# A nanobody against a UspA-like protein, one step at a time

The starting design is a 120-residue nanobody that lies across a loop, a strand and nearby helices of its target, a universal stress protein UspA-like protein. Every structure and outcome here is a computer prediction, not a laboratory measurement.

Target sequence: MPTVLLAIDDDESHVERQIETIAGLPFSGEALTVTILHVFSENPSGASVNQLKTARLARDRLEEAGLETTFAERSGDPAAEVLEHAKDEAVELICVAGRKRSPTGKALFGSVTQDVILNAECPVLVAGDLETEFET

Starting nanobody: QVQLQESGGGLVQAGGSLRLSCAASGSSGIYRSFDWDRQAPGKQRELVATINSDGITNYADSVKGRFTISRDNAKNTVYLQMNSLKPEDTAVYYCNALVRLNPRVSVGYWGQGTQVTVSS

The two are predicted to dock like this:
Amino acid sequence: MPTVLLAIDDDESHVERQIETIAGLPFSGEALTVTILHVFSENPSGASVNQLKTARLARDRLEEAGLETTFAERSGDPAAEVLEHAKDEAVELICVAGRKRSPTGKALFGSVTQDVILNAECPVLVAGDLETEFET
Amino acid sequence: QVQLQESGGGLVQAGGSLRLSCAASGSSGIYRSFDWDRQAPGKQRELVATINSDGITNYADSVKGRFTISRDNAKNTVYLQMNSLKPEDTAVYYCNALVRLNPRVSVGYWGQGTQVTVSS
């Protein structure tokens, strides 16, 4: 059964685009499982992934689209933990957020996204775009 | 591998009480948190109550003061005491657990659900 690793942050706009991208994939719901992963780099309050608004949004929306979901969390460096989780679960696809440009117009390509792209052993889907930066 | 078994659902008159149980098995890992969700036919899934390993609880406004979540860590079991039930509490209730598999990884699981029907 194919598994997609959906690596989320706490930004709802990022997660909305990831949801749209995954829900548009040509798999049937019974043939695709989505693991919704959040990596806590710091977690002083002891929060859990199942309590994150973005994680719950992703679960609700993806299950409405007929996909099976599960939550996972890790602690540590985001890129390293995403890559390690992908290996541990032998996922077939990693979905990461694209990054938005900062207000100064710098393209913050996100060291997490770059590291995942460069080091993943499976395909990486970057589910964001540069709408905040424009080519016009 | 981790299995969650809900029980305690059923038919009850408005104003009555039910106690749901969810027993977790299949892992010796630490259960970081448990949740109860519910879904009525044709409605979105709704978070009802959460309890973390430190005992901190949270409730949806619609059930606050009527429902109480608790856990028995020795049995890896979570409970939902539902008092003053209303017809709008009718739903399938799902137990969710977040299980620490090792020091760096926790994974979520949920059960098949148990039906609660509150008649007027």

Numbering runs sequentially along each chain and follows no antibody scheme.

In the binder's first binding loop, CDR1, R32 hydrogen-bonds to the target's G46, A47 and S48 and forms a salt bridge with its E73. The binder's S33 and D35 bond to target N50, while N52 in CDR2 bonds to target Q51. CDR3 runs backbone to backbone with the target's F71, E73 and S75. From the nanobody's framework, D37 pairs with the target's helical R56 and R59.

Each step mutates the running best and is judged against it.

## CDR1, CDR3 and the target's strand

Step 1. Gain, loss or no change from R32K together with R104H?

Result: a predicted gain, and both mutations carry forward. Binder K32 keeps the salt bridge with target E73 but gives up arginine's hydrogen bonds to the loop. Binder R104 has a salt bridge with target E81 and a backbone bond with S75, yet sits near the target's like-charged R74. H104 only brushes these residues at this stage. Relief from that repulsion may help, but the paired change leaves the credit unassigned.

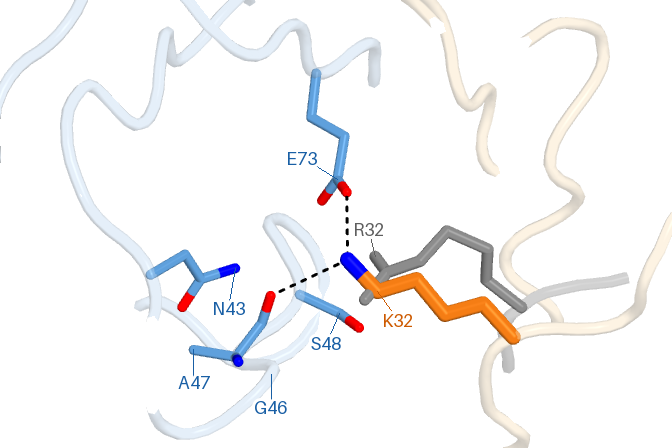
R32K beside target G46, A47, S48 and E73, with the old side chain gray, the new one orange and target residues blue. Each close-up shows one of several predicted models, with close polar atoms joined by dashes; the discussion ignores those that don't recur across predictions.

Step 2. Does L98N affect how the nanobody binds?

Result: it seems to, as predicted binding improves, and N98 joins the running best. Leucine in this CDR3 position simply rests against target S48. Asparagine keeps that contact and adds hydrogen bonds to target N50 and E73. Target N50 also gains a bond to the backbone of binder A97 and loses one to binder D35. An amide probably suits these polar surroundings better than a similarly sized hydrocarbon.

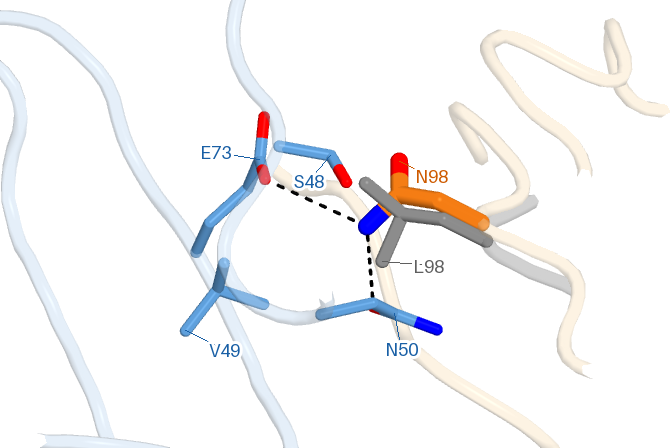
L98N with target S48, V49, N50 and E73.

Step 3. True or false: G108S strengthens binding?

Result: true, modelled binding improves, and S108 is kept. Glycine's backbone bond with target F71 disappears, and the serine finds no lasting partner. Elsewhere, binder K32 meets target G46, binder Q44 meets target D60, and binder D35 regains target N50. The binder's A97 and N98 lose their bonds to N50, and its D37 loses the salt bridge with target R59. This reshuffle does not clearly explain the gain.

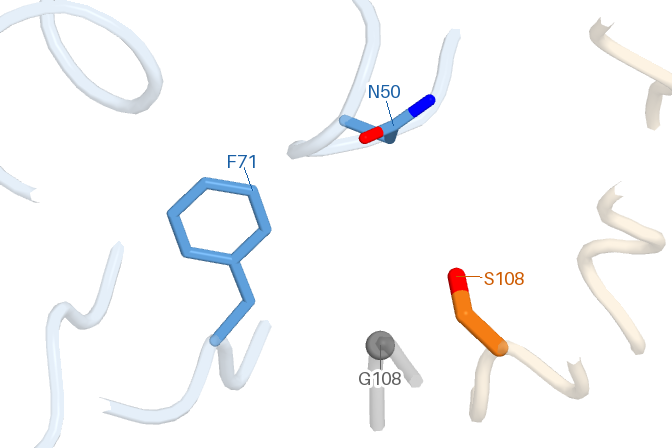
G108S with target N50 and F71.

Step 4. Gain, loss or no change from V105E?

Result: a large predicted loss, so V105 stays. This CDR3 valine only grazes target E73 and R74. With glutamate, the nanobody docks differently, and E105 lies against target H38 and F40 and hydrogen-bonds to H38 and S41. One reading is that a negative charge fits poorly near the target's acidic E73, even with R74 next door. New contacts need not mean a better interface.

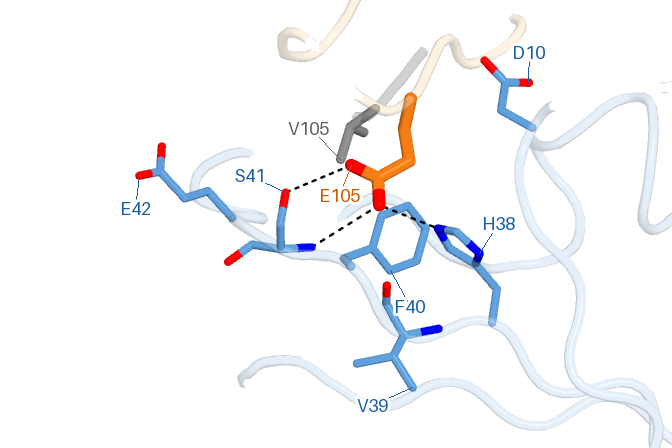
V105E near target H38, F40 and S41, with the old binder laid onto the new pose.

## CDR2 and CDR3, on either side of the site

Step 5. Does D54K make a difference to binding?

Result: apparently so, with predicted binding much weaker, and the mutation is dropped. In CDR2, D54 sits against target S45, whereas lysine bonds to the backbone of target P44. The neighbours change too. Binder S53 loses its backbone pairing with S45, and binder N52 trades its contacts with target G46 and Q51 for a bond to the S45 backbone. The cost may come from unsettling this whole stretch.

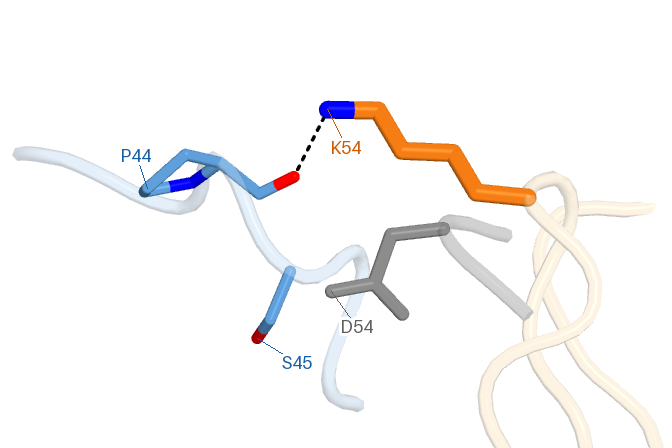
D54K with target P44 and S45.

Step 6. True or false: G29L plus V105E strengthens binding?

Result: false; computed binding gets far weaker, and neither is kept. Binder position 29, in CDR1, has no stable target contact as glycine or leucine. The pose changes, with E105 by target H38, F40 and S41 instead of valine's place near E73 and R74. V105E does much the same alone, making it the likely cause.

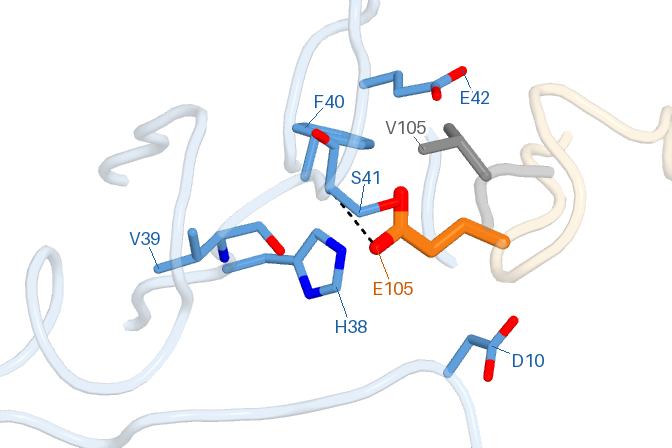
V105E by target H38, F40 and S41, with the old binder superimposed on the new pose.

Step 7. Gain, loss or no change from I30K with V105E?

Result: a large loss in the prediction, and the running best stands. Neither isoleucine nor lysine at binder position 30 engages the target, and E105 again settles at target H38, F40 and S41 in an altered pose. The lysine cancels the added charge overall, which suggests that where a charge sits matters more here than the total.

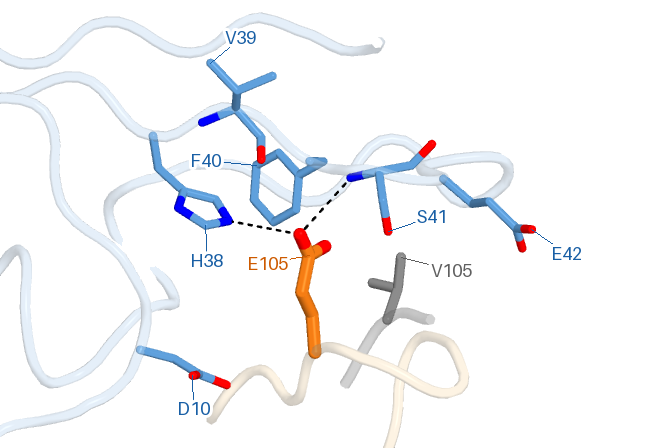
V105E and target H38, F40 and S41, with the old binder overlaid on the new pose.

Step 8. Does T50S affect binding?

Result: it seems to, as modelled binding weakens, so T50 remains. Both side chains at this CDR2 position touch target Q51, but serine lacks threonine's methyl group. Binder S53 loses its hydrogen bonds to the backbone of target S45, while binder N52 picks one up. The methyl may help seat CDR2.

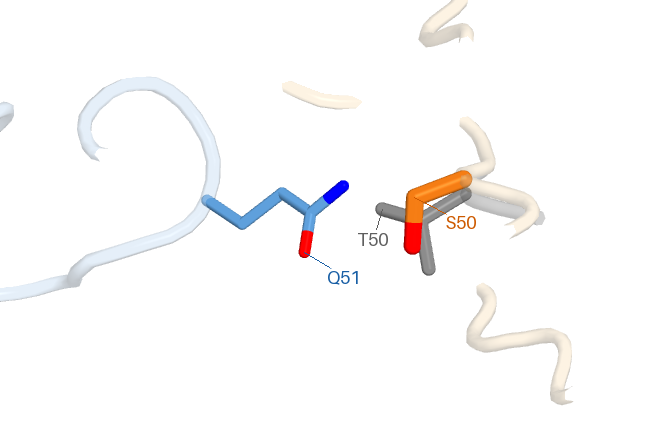
T50S with target Q51.

Step 9. True or false: D54S strengthens binding?

Result: false; predicted binding falls sharply, and D54 stays. Serine loses aspartate's contact with target S45, and the binder's N52 and S53 rearrange just as they do with D54K. Since a long positive side chain and a small neutral one fare alike, aspartate itself probably helps hold CDR2 against the target's loop.

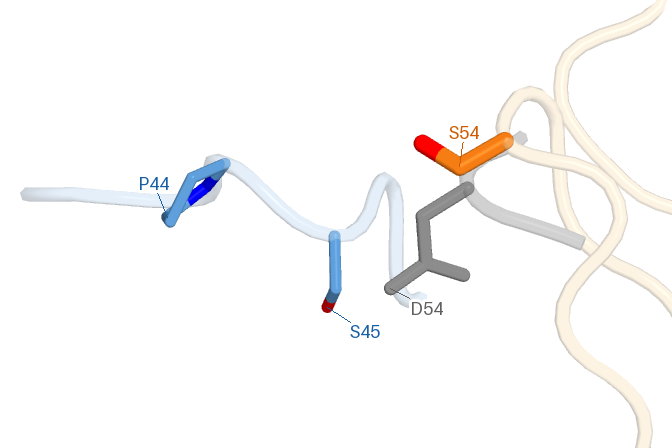
D54S with target P44 and S45.

Step 10. Gain, loss or no change from P103T and V105E together?

Result: a large computed loss, and both are discarded. Binder P103 lightly touches target S75, while threonine makes no steady contact. E105 once more lands at target H38, F40 and S41 in a different pose. Replacing the rigid proline does not rescue the glutamate, and the effect of P103T alone is unknown.

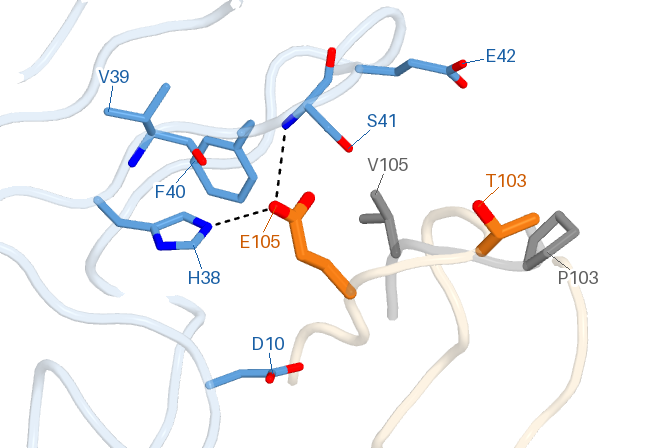
V105E and P103T with target H38, F40 and S41, the old binder laid onto the new pose.

## Around the target's E81, E73 and N50

Step 11. Does S33T combined with H104R change binding?

Result: it appears to, with predicted binding far weaker, so neither carries forward. In the running best, binder H104 now hydrogen-bonds to the backbone of target S75 and both bonds to and rests against E81. Arginine makes a salt bridge with E81, but loses S75 and brings positive charge close to target R74. In CDR1, T33 turns a glancing contact into a hydrogen bond with target S48, while K32 loses touch with target G46. Either mutation could contribute to the loss.

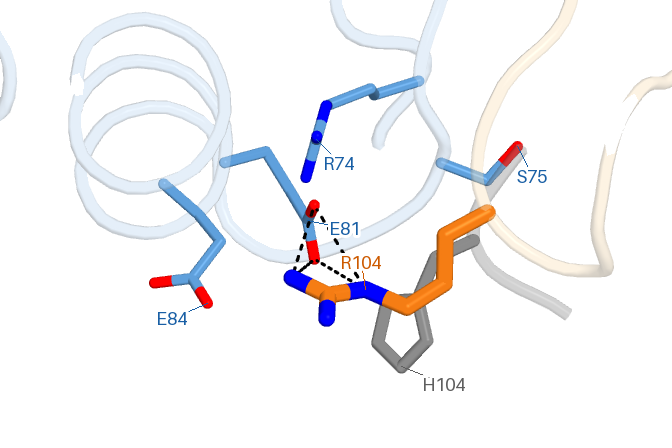
H104R with target R74, S75, E81 and E84.

Step 12. True or false: H104W strengthens binding?

Result: false; binding is expected to be much weaker, and H104 stays. The variant cannot be placed reliably on the target, so there are no new contacts to interpret. Tryptophan may be too bulky to reproduce histidine's bonds to target S75 and E81.

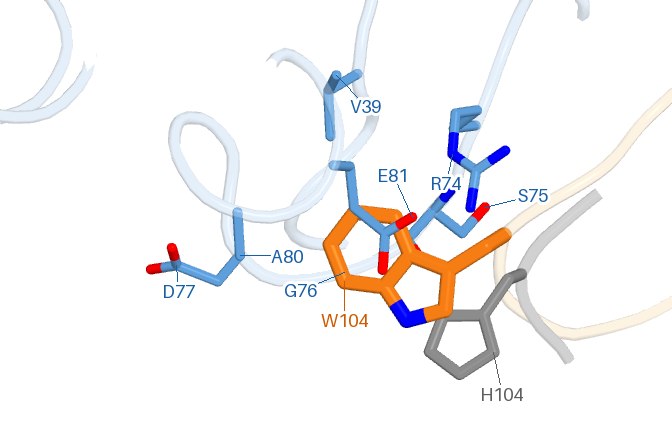
H104W near target R74, S75 and E81, with the variant laid onto the earlier design's pose.

Step 13. Gain, loss or no change from N98M?

Result: a large predicted loss, so N98 is retained. Binder N98 lies against target S48 and hydrogen-bonds to E73, whereas the methionine variant has no trustworthy pose. Methionine's side chain cannot donate that bond, which is a plausible reason.

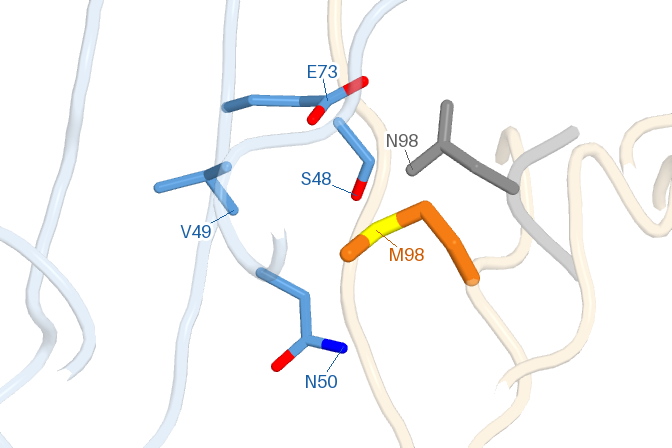
N98M with target S48, V49, N50 and E73.

Step 14. Does D35T affect how the nanobody binds?

Result: it doesn't appear to; predicted binding is about the same, and the running best keeps D35. Threonine preserves the hydrogen bond to target N50 and the packing against Q51, though not the bond to Q51. Binder N96 also comes into contact with N50. A negative charge seems dispensable at this CDR1 position.

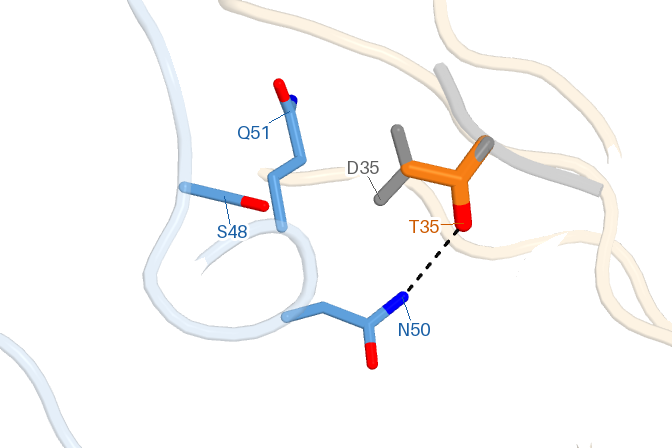
D35T with target S48, N50 and Q51.

Step 15. True or false: N98I strengthens binding?

Result: false; modelled binding gets far weaker, and N98 stays. Again no dependable pose emerges, and isoleucine has nothing to replace asparagine's bond to target E73. Leucine, methionine and isoleucine all trail asparagine, which points to a preference for polarity, although shape may matter too.

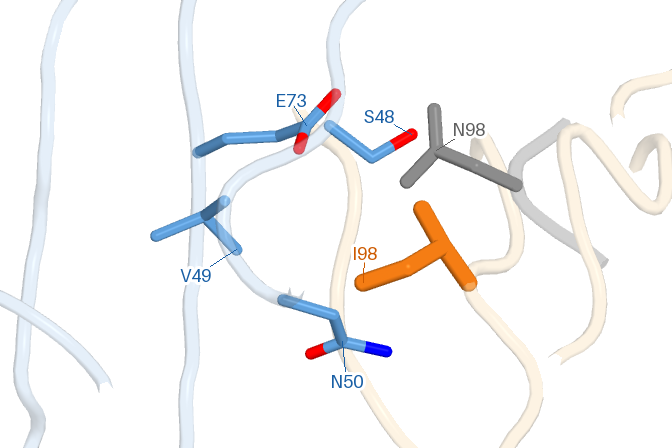
N98I with target S48, V49, N50 and E73.

Step 16. Gain, loss or no change from S106R?

Result: a predicted loss, so S106 remains. This CDR3 serine rests against target E73. Arginine adds a salt bridge there and bonds to the backbone of target G46 and A47, but binder K32 loses its own links to E73 and A47. The two positive side chains seem to compete for the same partners.

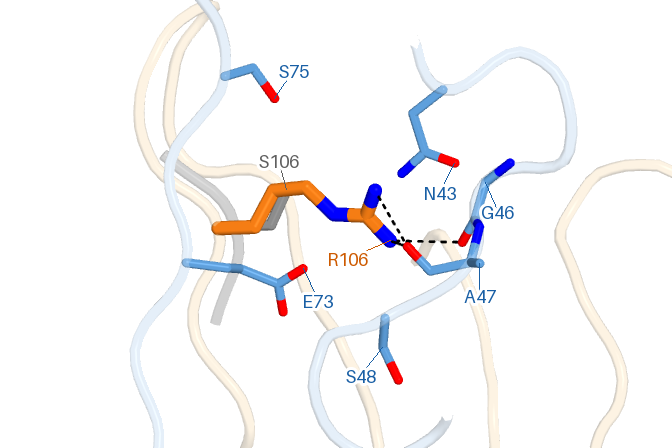
S106R with target G46, A47, S48 and E73.

Step 17. Does S53D together with H104R alter binding?

Result: it seems to, as computed binding weakens greatly, and neither is kept. In CDR2, aspartate loses serine's bonds to the backbone of target S45, and N52 parts from target G46. Binder R104 keeps the backbone pairing with target S75 and forms salt bridges with E81 and E84, but again sits near the target's R74. The detached CDR2 contact and the like charges are both plausible costs, and this step cannot separate them.

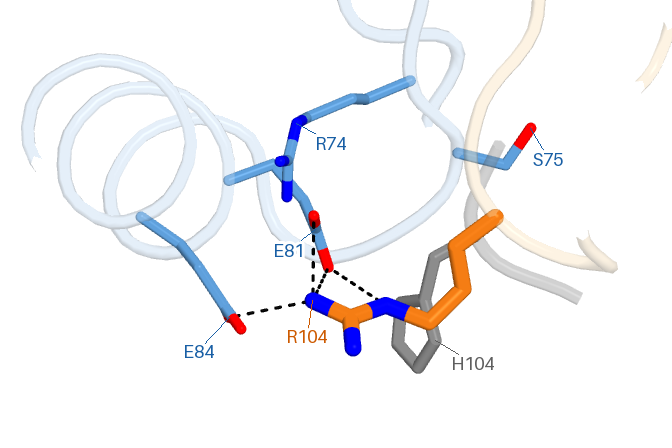
H104R beside target R74, S75, E81 and E84.

## The whole interface

The overall best design carries R32K, L98N, R104H and G108S. It is predicted to bind far better than the start, with moderate confidence in the modelled interface.

Final nanobody: QVQLQESGGGLVQAGGSLRLSCAASGSSGIYKSFDWDRQAPGKQRELVATINSDGITNYADSVKGRFTISRDNAKNTVYLQMNSLKPEDTAVYYCNANVRLNPHVSVSYWGQGTQVTVSS

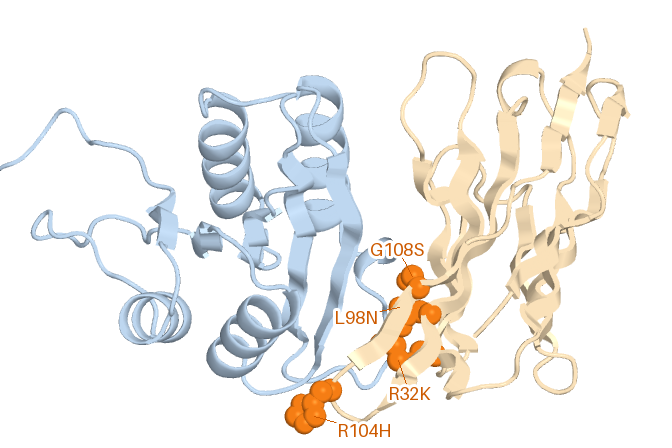
The final complex, with the target pale blue, the binder pale orange and side chains that differ from the start as orange spheres.

The predictions favor a binder that meets this polar surface with well-placed hydrogen bonds. In CDR3, that means asparagine at 98, facing target S48 and E73, and histidine at 104, facing target S75 and E81. One positive partner for E73, binder K32, appears to be enough, with a small serine at 106. Serine is also favored over glycine at binder position 108, for unclear reasons.

In CDR2, the predictions favor keeping T50 and D54, along with the contacts that N52 and S53 make to target S45, G46 and Q51. Binder position 35 accepts aspartate or threonine, either of which bonds to target N50. The framework's D37, Q44, R45, L47 and W110 contact the target's helical residues, though no mutation tests them.

The changes to avoid in the binder are hydrophobic side chains at 98, tryptophan at 104, glutamate at 105, arginine at 106, serine at 50, and lysine or serine at 54. Arginine at 104 also looks unfavorable, although it is only ever changed alongside another mutation. In these models, an extra salt bridge counts for little when existing contacts are lost along the way.